Scientist: A tryptophan sits on a helix of our target, a PEBP-like protein, beside loops rich in leucine and proline.

The target sequence is: MPANTCVKRALKSIENDPSKLLNVTYNDKSITPKQYIPRSEAQTPPSLSLPTATPTPTPSPTYLLIMLDLDAPIPSLPLLGPILHWIQPNYTATPSGQLTTSSPFIANYIGPAPPPGSAPHRYSFYLFEQPAAFDAAKYAPAAGKPLSNWYRMRFDLDAWQQMAGLGEPVAVNYFLSN

The starting design, a 78-residue minibinder, is: QIYTKEEYDKYKDKFDFLIASLDIFDEYMKKNGKTPEVVSAFKYYFKMLEEHYEEHKDHFPQYKDKYIKNKNIYKSLQ

Co-folded model of the target and the binder:
């Protein structure tokens, strides 16, 4: 099981600090930590925005998003977790803070699919500033192919950050689903 | 029926994920016993594998032995 120390620090950072909450919106519903979203409402990627009070540096950074399921297959026995659900590079922020990209994904979005009867899983989002030398094509699958699910289980975020030169997440959020 | 390469790769990937998950649960059961949580998880993931196998088996003969193995484990848990 990977240590995933970034996950632990990121979740702690938003416990009482709403200034770090990534704005994540499914079907016009913005999430907050512990908010329940039915799986049927989260099967396609959400809209993303920077936290409202985030200063935009000059030059404007680009951003990378990682989404993880922390609780697979069930929260009391998370033997498969974390499961990687999405890696989307090359976001830019509009003046309103909305994040947009036309870049291919590194790992395609897959929505929540916990076993029926499981307690809700935490589906977590980590927004990173990309380093100046970041090249998404280095990590993207050829021709937009989906990432194999074999590489998604027991995902090691700490190792991926180190490989990609990412610092700590600038914004974090999560919702609960089952 | 004929699958595109994208469809074939997607379905193969689901086989690989479900089988790897079941292998992890089986390893856990061998080491720690058949606790209610891991048995429930195994049963659920096996039913997903069974549904996927029955729908796609004509294109994926390479998964027959692993399917049968996990089916036998599933039966032993009933």
């Amino acid at each position: 099981m990977p240590a995933n120390t970034c996950v632990k620090r990121a979740l702690k950072s938003i416990e009482n600090d709403p200034s770090k909450l990534l704005n994540v919106t499914y079907n016009d519903k913005s999430i907050t930590p512990k908010q329940y979203i039915p799986r049927s409402e989260a099967q396609t990627p959400p809209s993303l925005s920077l936290p409202t009070a985030t200063p935009t540096p000059t030059p404007s950074p680009t951003y990378l998003l990682i989404m993880l399921d922390l609780d697979a297959p069930i929260p009391s026995l998370p033997l498969l977790g974390p499961i990687l659900h999405w890696i989307q590079p090359n976001y830019t922020a509009t003046p309103s803070g909305q994040l947009t990209t036309s870049s291919p994904f590194i790992a395609n979005y897959i929505g929540p699919a916990p076993p029926p009867g499981s307690a809700p899983h935490r589906y977590s989002f980590y927004l990173f500033e990309q380093p100046a030398a970041f090249d998404a094509a280095k990590y993207a699958p050829a021709a937009g192919k989906p990432l194999s699910n074999w590489y998604r289980m027991r995902f090691d975020l700490d190792a991926w950050q180190q490989m990609a030169g990412l610092g700590e997440p600038v914004a974090v959020n999560y919702f609960l689903s089952n | 029926q004929i699958y595109t390469k994208e469809e074939y790769d997607k379905y193969k990937d689901k086989f690989d994920f479900l089988i790897a998950s079941l292998d992890i649960f089986d390893e856990y059961m061998k080491k720690n016993g058949k606790t209610p949580e891991v048995v429930s998880a195994f049963k659920y993931y096996f039913k997903m594998l069974e549904e996927h196998y029955e729908e796609h088996k004509d294109h994926f003969p390479q998964y027959k032995d692993k399917y049968i193995k996990n089916k036998n484990i599933y039966k032993s848990l009933q």

Colleague: Every structure and outcome we discuss is predicted, and none is measured. The binder's first helix runs from the target's Trp150 to its loop bearing Pro73, Leu77, Leu79 and Leu80. The second helix meets that loop too, along with the target's Pro115 and Pro116. Each variant is made from the reference, our best binder so far, and compared with it.

Scientist: True or false: serine in place of Asp9, isoleucine in place of Val38 and phenylalanine in place of Tyr45 weaken binding.

Colleague: False; predicted binding barely shifts, so the reference stays. On the second helix, Ile38 still meets target Leu77, and Phe45 keeps target Pro73 and Leu80, suggesting that the tyrosine's hydroxyl is dispensable. Asp9 has only a glancing contact to lose.

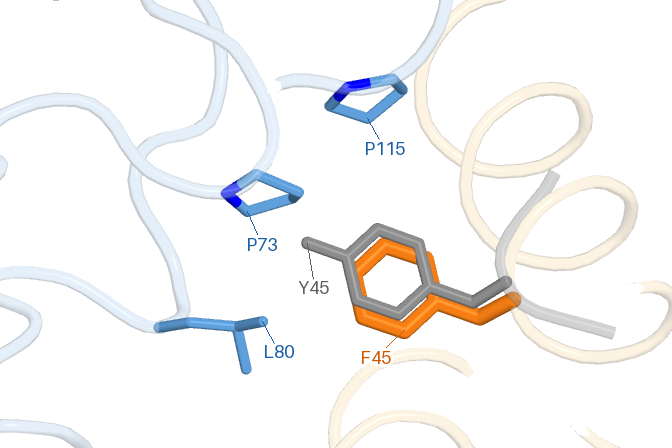
Phenylalanine in place of Tyr45 near target Pro73 and Leu80, with the old side chain gray, the new orange and target residues blue. These views use one predicted model apiece and draw its polar contacts as dashes; the discussion ignores those that don't recur across predictions.

Scientist: Are asparagine in place of Gln1, leucine in place of Val38 and leucine in place of Asn70 likely to hurt the interaction?

Colleague: No, it is predicted to stay about the same, and none is kept. Positions 1 and 70 have no lasting contact. Leu38 reaches target Leu79 as well as Leu77, but the first helix loses some packing, including Phe25 against that same Leu79, which may offset the gain.

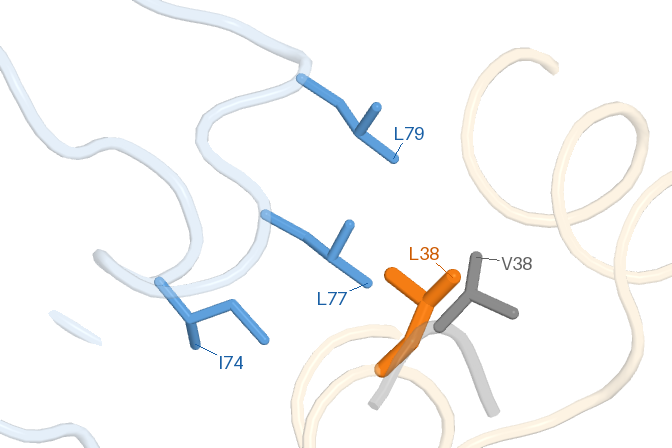
Leucine in place of Val38, with target Ile74, Leu77 and Leu79.

Scientist: Are proline in place of Phe25, phenylalanine in place of Tyr28 and tryptophan in place of Ala41 harmful or helpful?

Colleague: Very harmful, by prediction, and the binder has no reliable placement. In the reference, Phe25 covers target Pro73, Leu79 and Leu80. Proline removes that ring and could kink the first helix, while tryptophan might crowd the loop. Neither effect can be separated from losing Tyr28's hydroxyl.

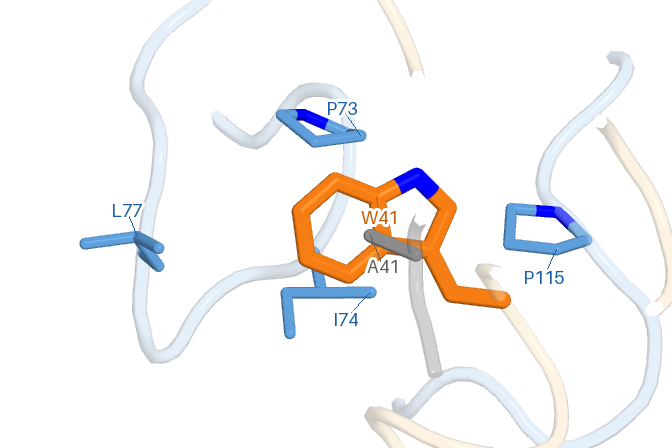
Tryptophan in place of Ala41, with target Pro73, Ile74, Leu77 and Pro115.

Scientist: True or false: arginine in place of Ile24 and methionine in place of Val38 make a weaker binder.

Colleague: True, predicted binding weakens. Ile24 rests against target Leu80 and Arg154. Arginine meets target Met153 instead and brings its positive charge near Arg154, so repulsion is plausible. Met38 adds target Leu79, while Phe25 and Glu37 lose some contact with the loop.

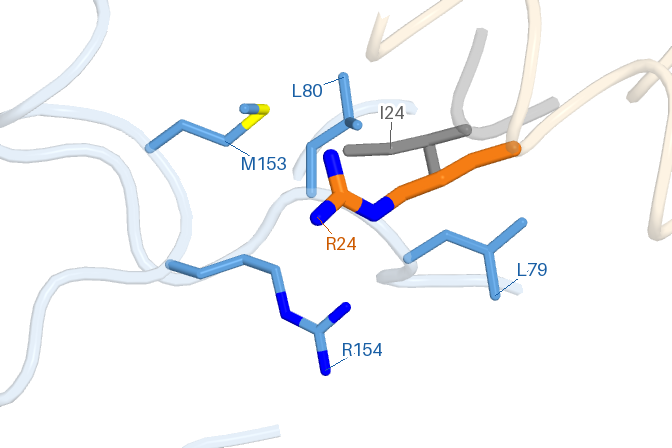
Arginine in place of Ile24, with target Leu80, Met153 and Arg154.

Scientist: Would phenylalanine in place of Ser21 and leucine in place of Tyr28 hurt?

Colleague: Yes, the predicted loss is large, with no dependable bound structure. Little Ser21 lies against target Leu80, where a ring may not fit. Tyr28 covers target Leu77 and Leu79, which the shorter leucine might span less well.

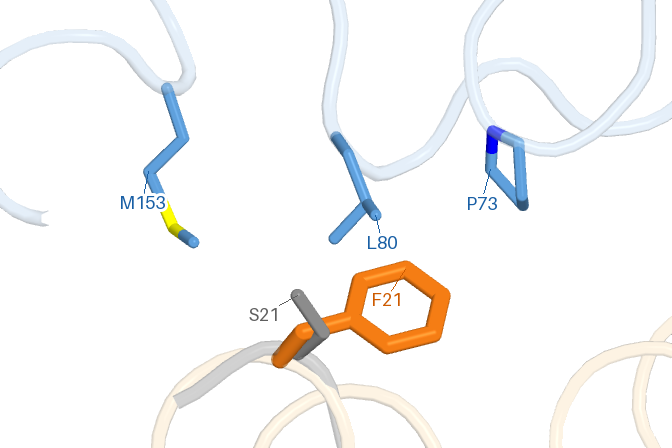
Phenylalanine in place of Ser21, overlaid on the reference pose with target Pro73, Leu80 and Met153.

Scientist: Harmful or helpful: glutamate in place of Asp16 and glycine in place of Phe25?

Colleague: Harmful, the prediction suggests, and the placement becomes uncertain. Asp16 only grazes target Trp150, whereas Phe25 lies across the hydrophobic loop. Glycine takes away that side chain and tends to loosen helices, making it the likelier cause.

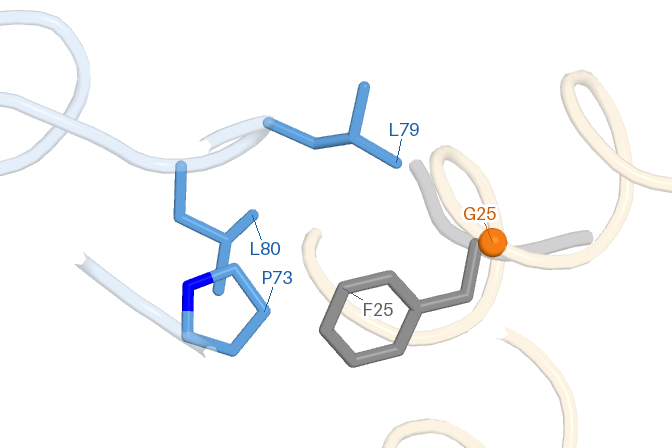
Glycine in place of Phe25, with target Pro73, Leu79 and Leu80.

Scientist: True or false: alanine in place of Phe25, aspartate in place of Glu37 and phenylalanine in place of Tyr45 weaken binding.

Colleague: True, predicted binding is far weaker, without a trustworthy pose. Phe45 is tolerated in an earlier variant, so suspicion falls on the others. Alanine suits a helix but offers little of a ring's surface, and aspartate may fall short of target Leu77, which Glu37 touches.

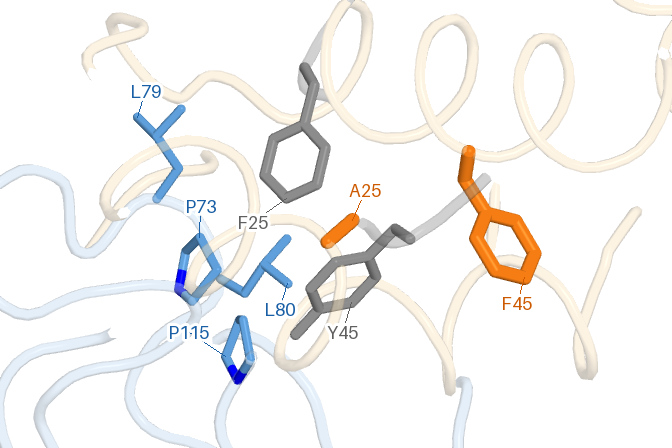
Phenylalanine in place of Tyr45 and alanine in place of Phe25, overlaid on the reference pose with target Pro73, Leu79 and Leu80.

Scientist: Are threonine in place of Ser21, leucine in place of Ile24 and isoleucine in place of Glu37 likely to hurt?

Colleague: Yes, the computed interaction is worse, and its geometry unclear. Ser21 and Ile24, a helical turn apart, both touch target Leu80. Altered branching could upset a close fit there, though the change at 37, beside target Leu77, may also matter.

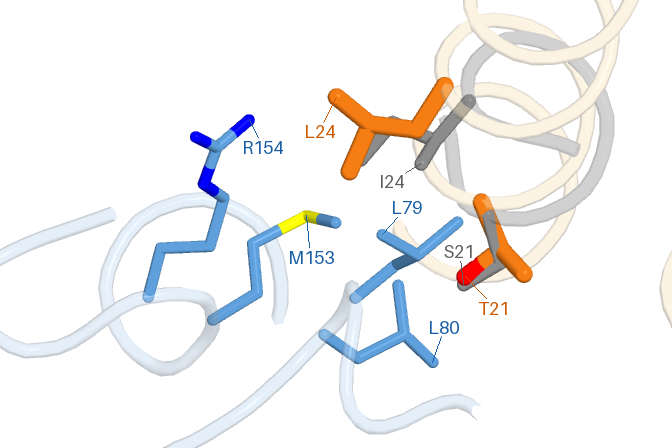
Leucine in place of Ile24 and threonine in place of Ser21, with target Leu79, Leu80 and Arg154.

Scientist: Do leucine in place of Ala20, valine in place of Ile24 and lysine in place of Tyr28 harm or help?

Colleague: They are predicted to harm greatly, leaving no settled pose. Ala20 fits against target Trp150 and Met153, perhaps too closely for leucine. Valine shortens the side chain at target Leu80, and lysine puts a charge where a ring covers target leucines.

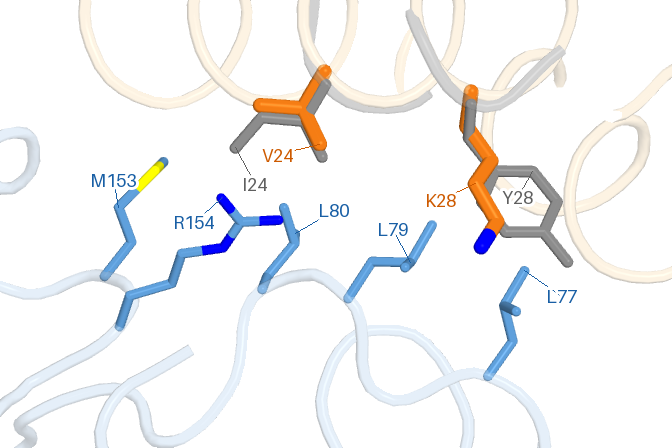
Valine in place of Ile24 and lysine in place of Tyr28, overlaid on the reference pose with target Leu77, Leu79 and Leu80.

Scientist: True or false: glycine in place of Ala20, valine in place of Ile24 and aspartate in place of Glu37 weaken binding.

Colleague: True, modelled binding falls sharply, and the new contacts cannot be read reliably. Each change trims a carbon from a residue touching the target, at its Trp150, Leu80 and Leu77 respectively. Small packing losses may add up, and all three replacements are poorer helix formers.

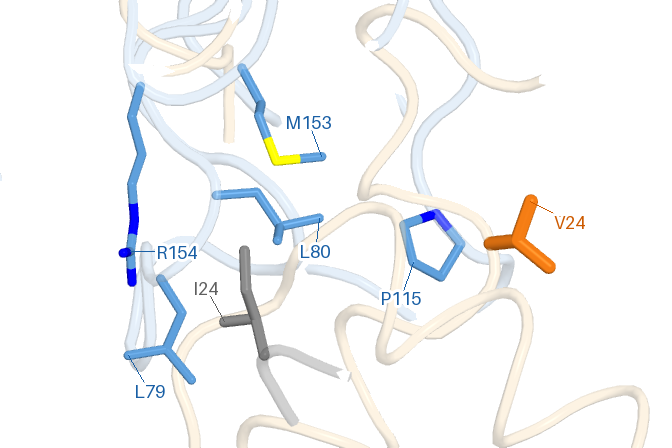
Valine in place of Ile24, overlaid on the reference pose with target Leu79, Leu80 and Arg154.

Scientist: Would glutamine in place of Asp13, histidine in place of Tyr28 and asparagine in place of Tyr45 hurt the interaction?

Colleague: Yes, severely in the prediction, with no convincing placement. Asp13, on the first helix, hydrogen-bonds to target Ser148 and the backbone of target Asn149, a geometry that longer, neutral glutamine may miss. The other changes offer the hydrophobic loop smaller, more polar side chains.

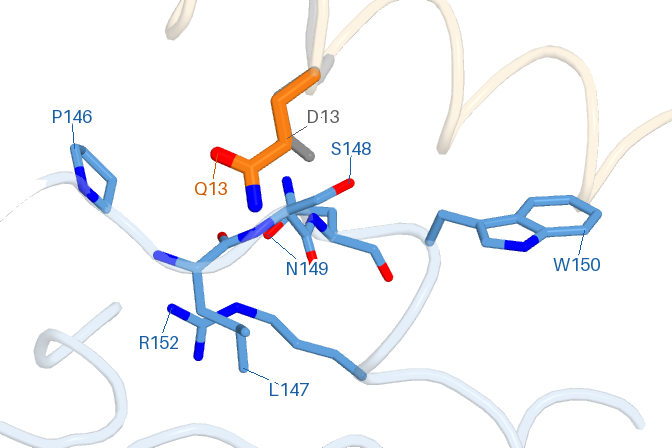
Glutamine in place of Asp13, overlaid on the reference pose with target Ser148, Asn149 and Trp150.

Scientist: Are leucine in place of Phe17 and isoleucine in place of Tyr28 harmful or helpful?

Colleague: Very harmful, as modelled, and the pose is uncertain. Phe17 lies against target Asn149 and Met153, so rings disappear from both ends of the site. Every variant replacing Tyr28 fares much worse, which hints at its importance, although it never changes alone.

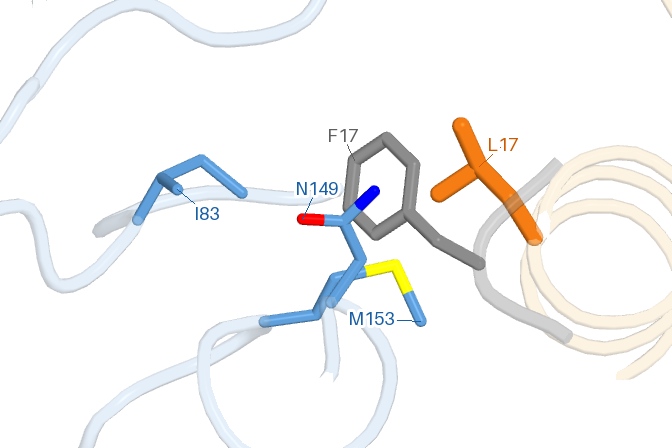
Leucine in place of Phe17, with target Ile83, Asn149 and Met153.

Scientist: True or false: threonine in place of Phe17, lysine in place of Asp58 and glutamate in place of Ile68 make a weaker binder.

Colleague: False, predicted binding strengthens, and all three enter the new reference. Thr17 still meets target Asn149 and Met153. Asp16 now rests on target Trp150, while Ala20 loses target Met153. A small polar residue may suit the asparagine better, but positions 58 and 68, on the second and third helices, could contribute without touching the target.

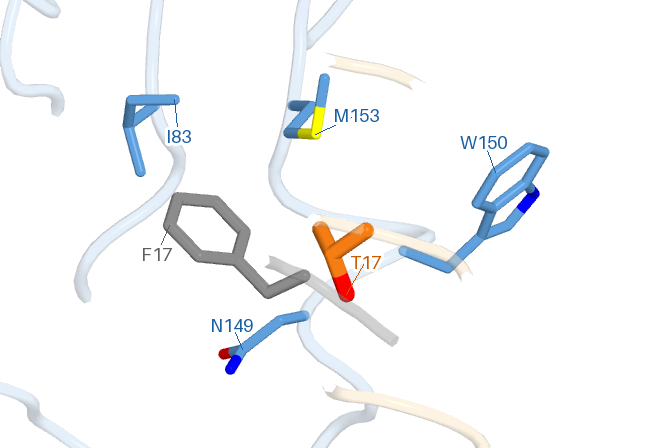
Threonine in place of Phe17, with target Asn149, Trp150 and Met153.

Scientist: Are lysine in place of Ile24 and valine in place of Tyr44 likely to hurt?

Colleague: No, the computed interaction stays about level, so the reference stands. The binder sits differently, however. Lys24 keeps target Leu79 but leaves target Leu80 and Arg154, and position 44 loses target Pro115 and Pro116. The contacts don't explain why this costs so little.

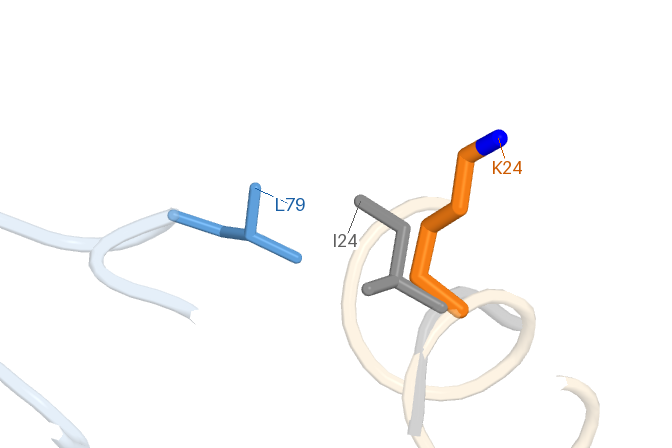
Lysine in place of Ile24 beside target Leu79, with the old binder overlaid on the new pose.

Scientist: Harmful or helpful: serine in place of Asp13 and valine in place of Phe25?

Colleague: Very harmful by prediction, with no secure pose. In this reference, Asp13 hydrogen-bonds to the target's Ser148 and the backbone of its Asn149 and Trp150. Serine lacks the charge and probably the reach for that, while valine presumably covers less of the loop than phenylalanine.

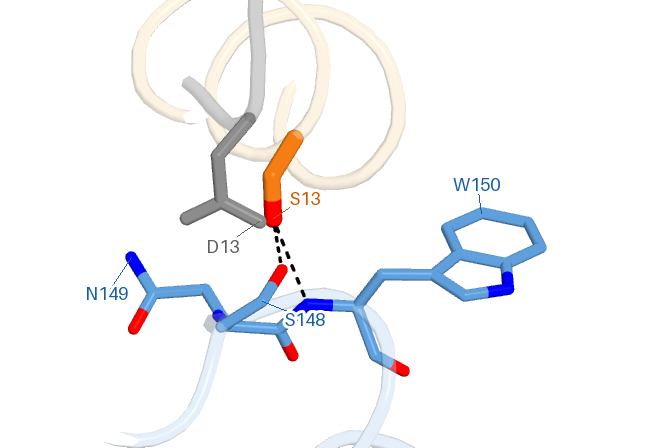
Serine in place of Asp13, with target Ser148, Asn149 and Trp150.

Scientist: True or false: tyrosine in place of Asp16 and phenylalanine in place of Glu37 weaken binding.

Colleague: True, expected binding is much weaker, and the placement doubtful. Asp16 touches target Trp150, and Glu37 touches target Ile74 and Leu77. Those neighbours are hydrophobic, but there may be no room for rings, or the lost negative charges may matter.

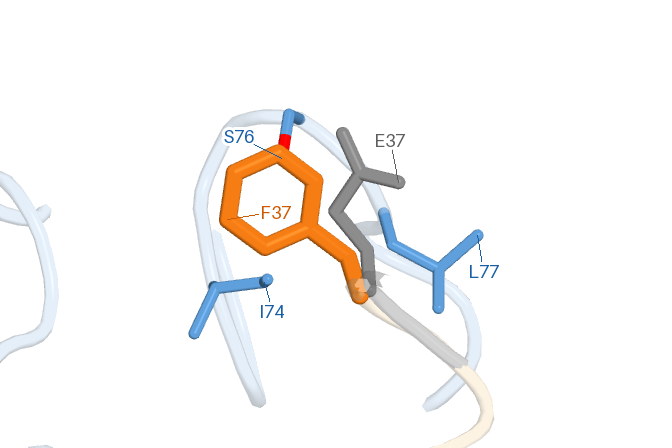
Phenylalanine in place of Glu37, overlaid on the reference pose with target Ile74, Ser76 and Leu77.

Scientist: Would valine in place of Ala41 and serine in place of Lys47 hurt?

Colleague: No, they are predicted to help, and both join the reference. On the second helix, Ala41 only brushes target Pro73, whereas valine nestles against both Pro73 and Ile74. Filling that small hydrophobic gap is the likely reason, though Ser47, which makes no lasting contact, might act indirectly.

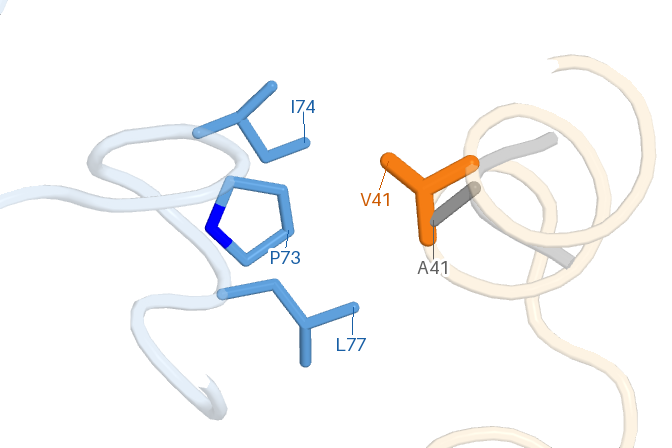
Valine in place of Ala41, with target Pro73, Ile74 and Leu77.

Scientist: Are alanine in place of Ser21, tyrosine in place of Asp26 and leucine in place of Val41 harmful or helpful?

Colleague: Very harmful, as computed, and the binder shifts. Ala21 keeps target Leu80, and position 26 stays out of contact. Leu41 leaves target Pro73 and Ile74 for target Pro115. Like tryptophan earlier, it may be too big for the gap that valine fills.

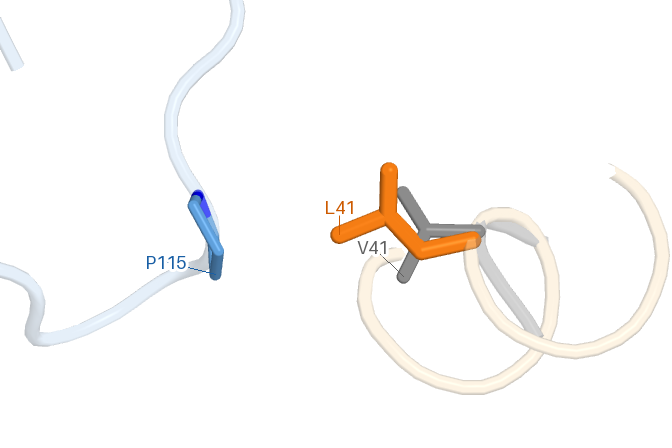
Leucine in place of Val41 beside target Pro115, with the old binder overlaid on the new pose.

Scientist: Which design is best overall?

Colleague: The one carrying Thr17, Val41, Ser47, Lys58 and Glu68, which is predicted to bind far better than the start.

Its sequence is: QIYTKEEYDKYKDKFDTLIASLDIFDEYMKKNGKTPEVVSVFKYYFSMLEEHYEEHKKHFPQYKDKYEKNKNIYKSLQ

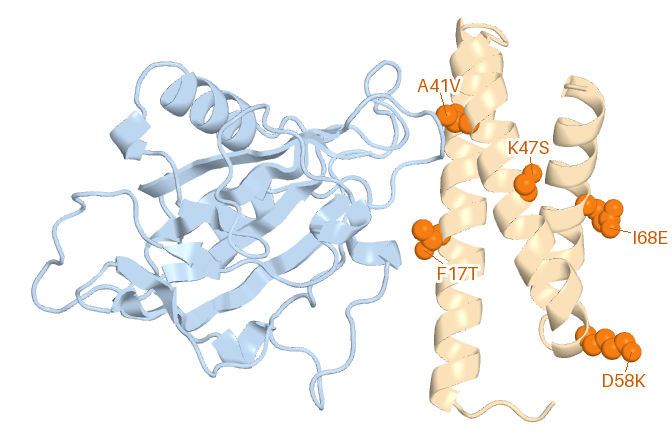
The final complex, with the target pale blue, the binder pale orange and side chains that differ from the start as orange spheres.

Scientist: So what does this target want from a binder?

Colleague: The predictions favor hydrophobic cover for the target loop from Pro73 to Leu80: aromatic rings at binder positions 25, 28 and 45, isoleucine at 24 and valine at 41. Position 38 accepts valine, isoleucine or leucine. Around the target's Ser148, Asn149 and Trp150, they favor Asp13 for hydrogen bonds, with Asp16 and Thr17 alongside. Small residues, Ala20 and Ser21, suit the middle of the interface.

Since the changes come in groups, individual preferences are inferences. Still, the predictions argue against shrinking Phe25, replacing Asp13 or Tyr28, putting bulky side chains at 20, 21 or 41, shortening Glu37 or making it hydrophobic, and bringing a positive charge close to the target's Arg154.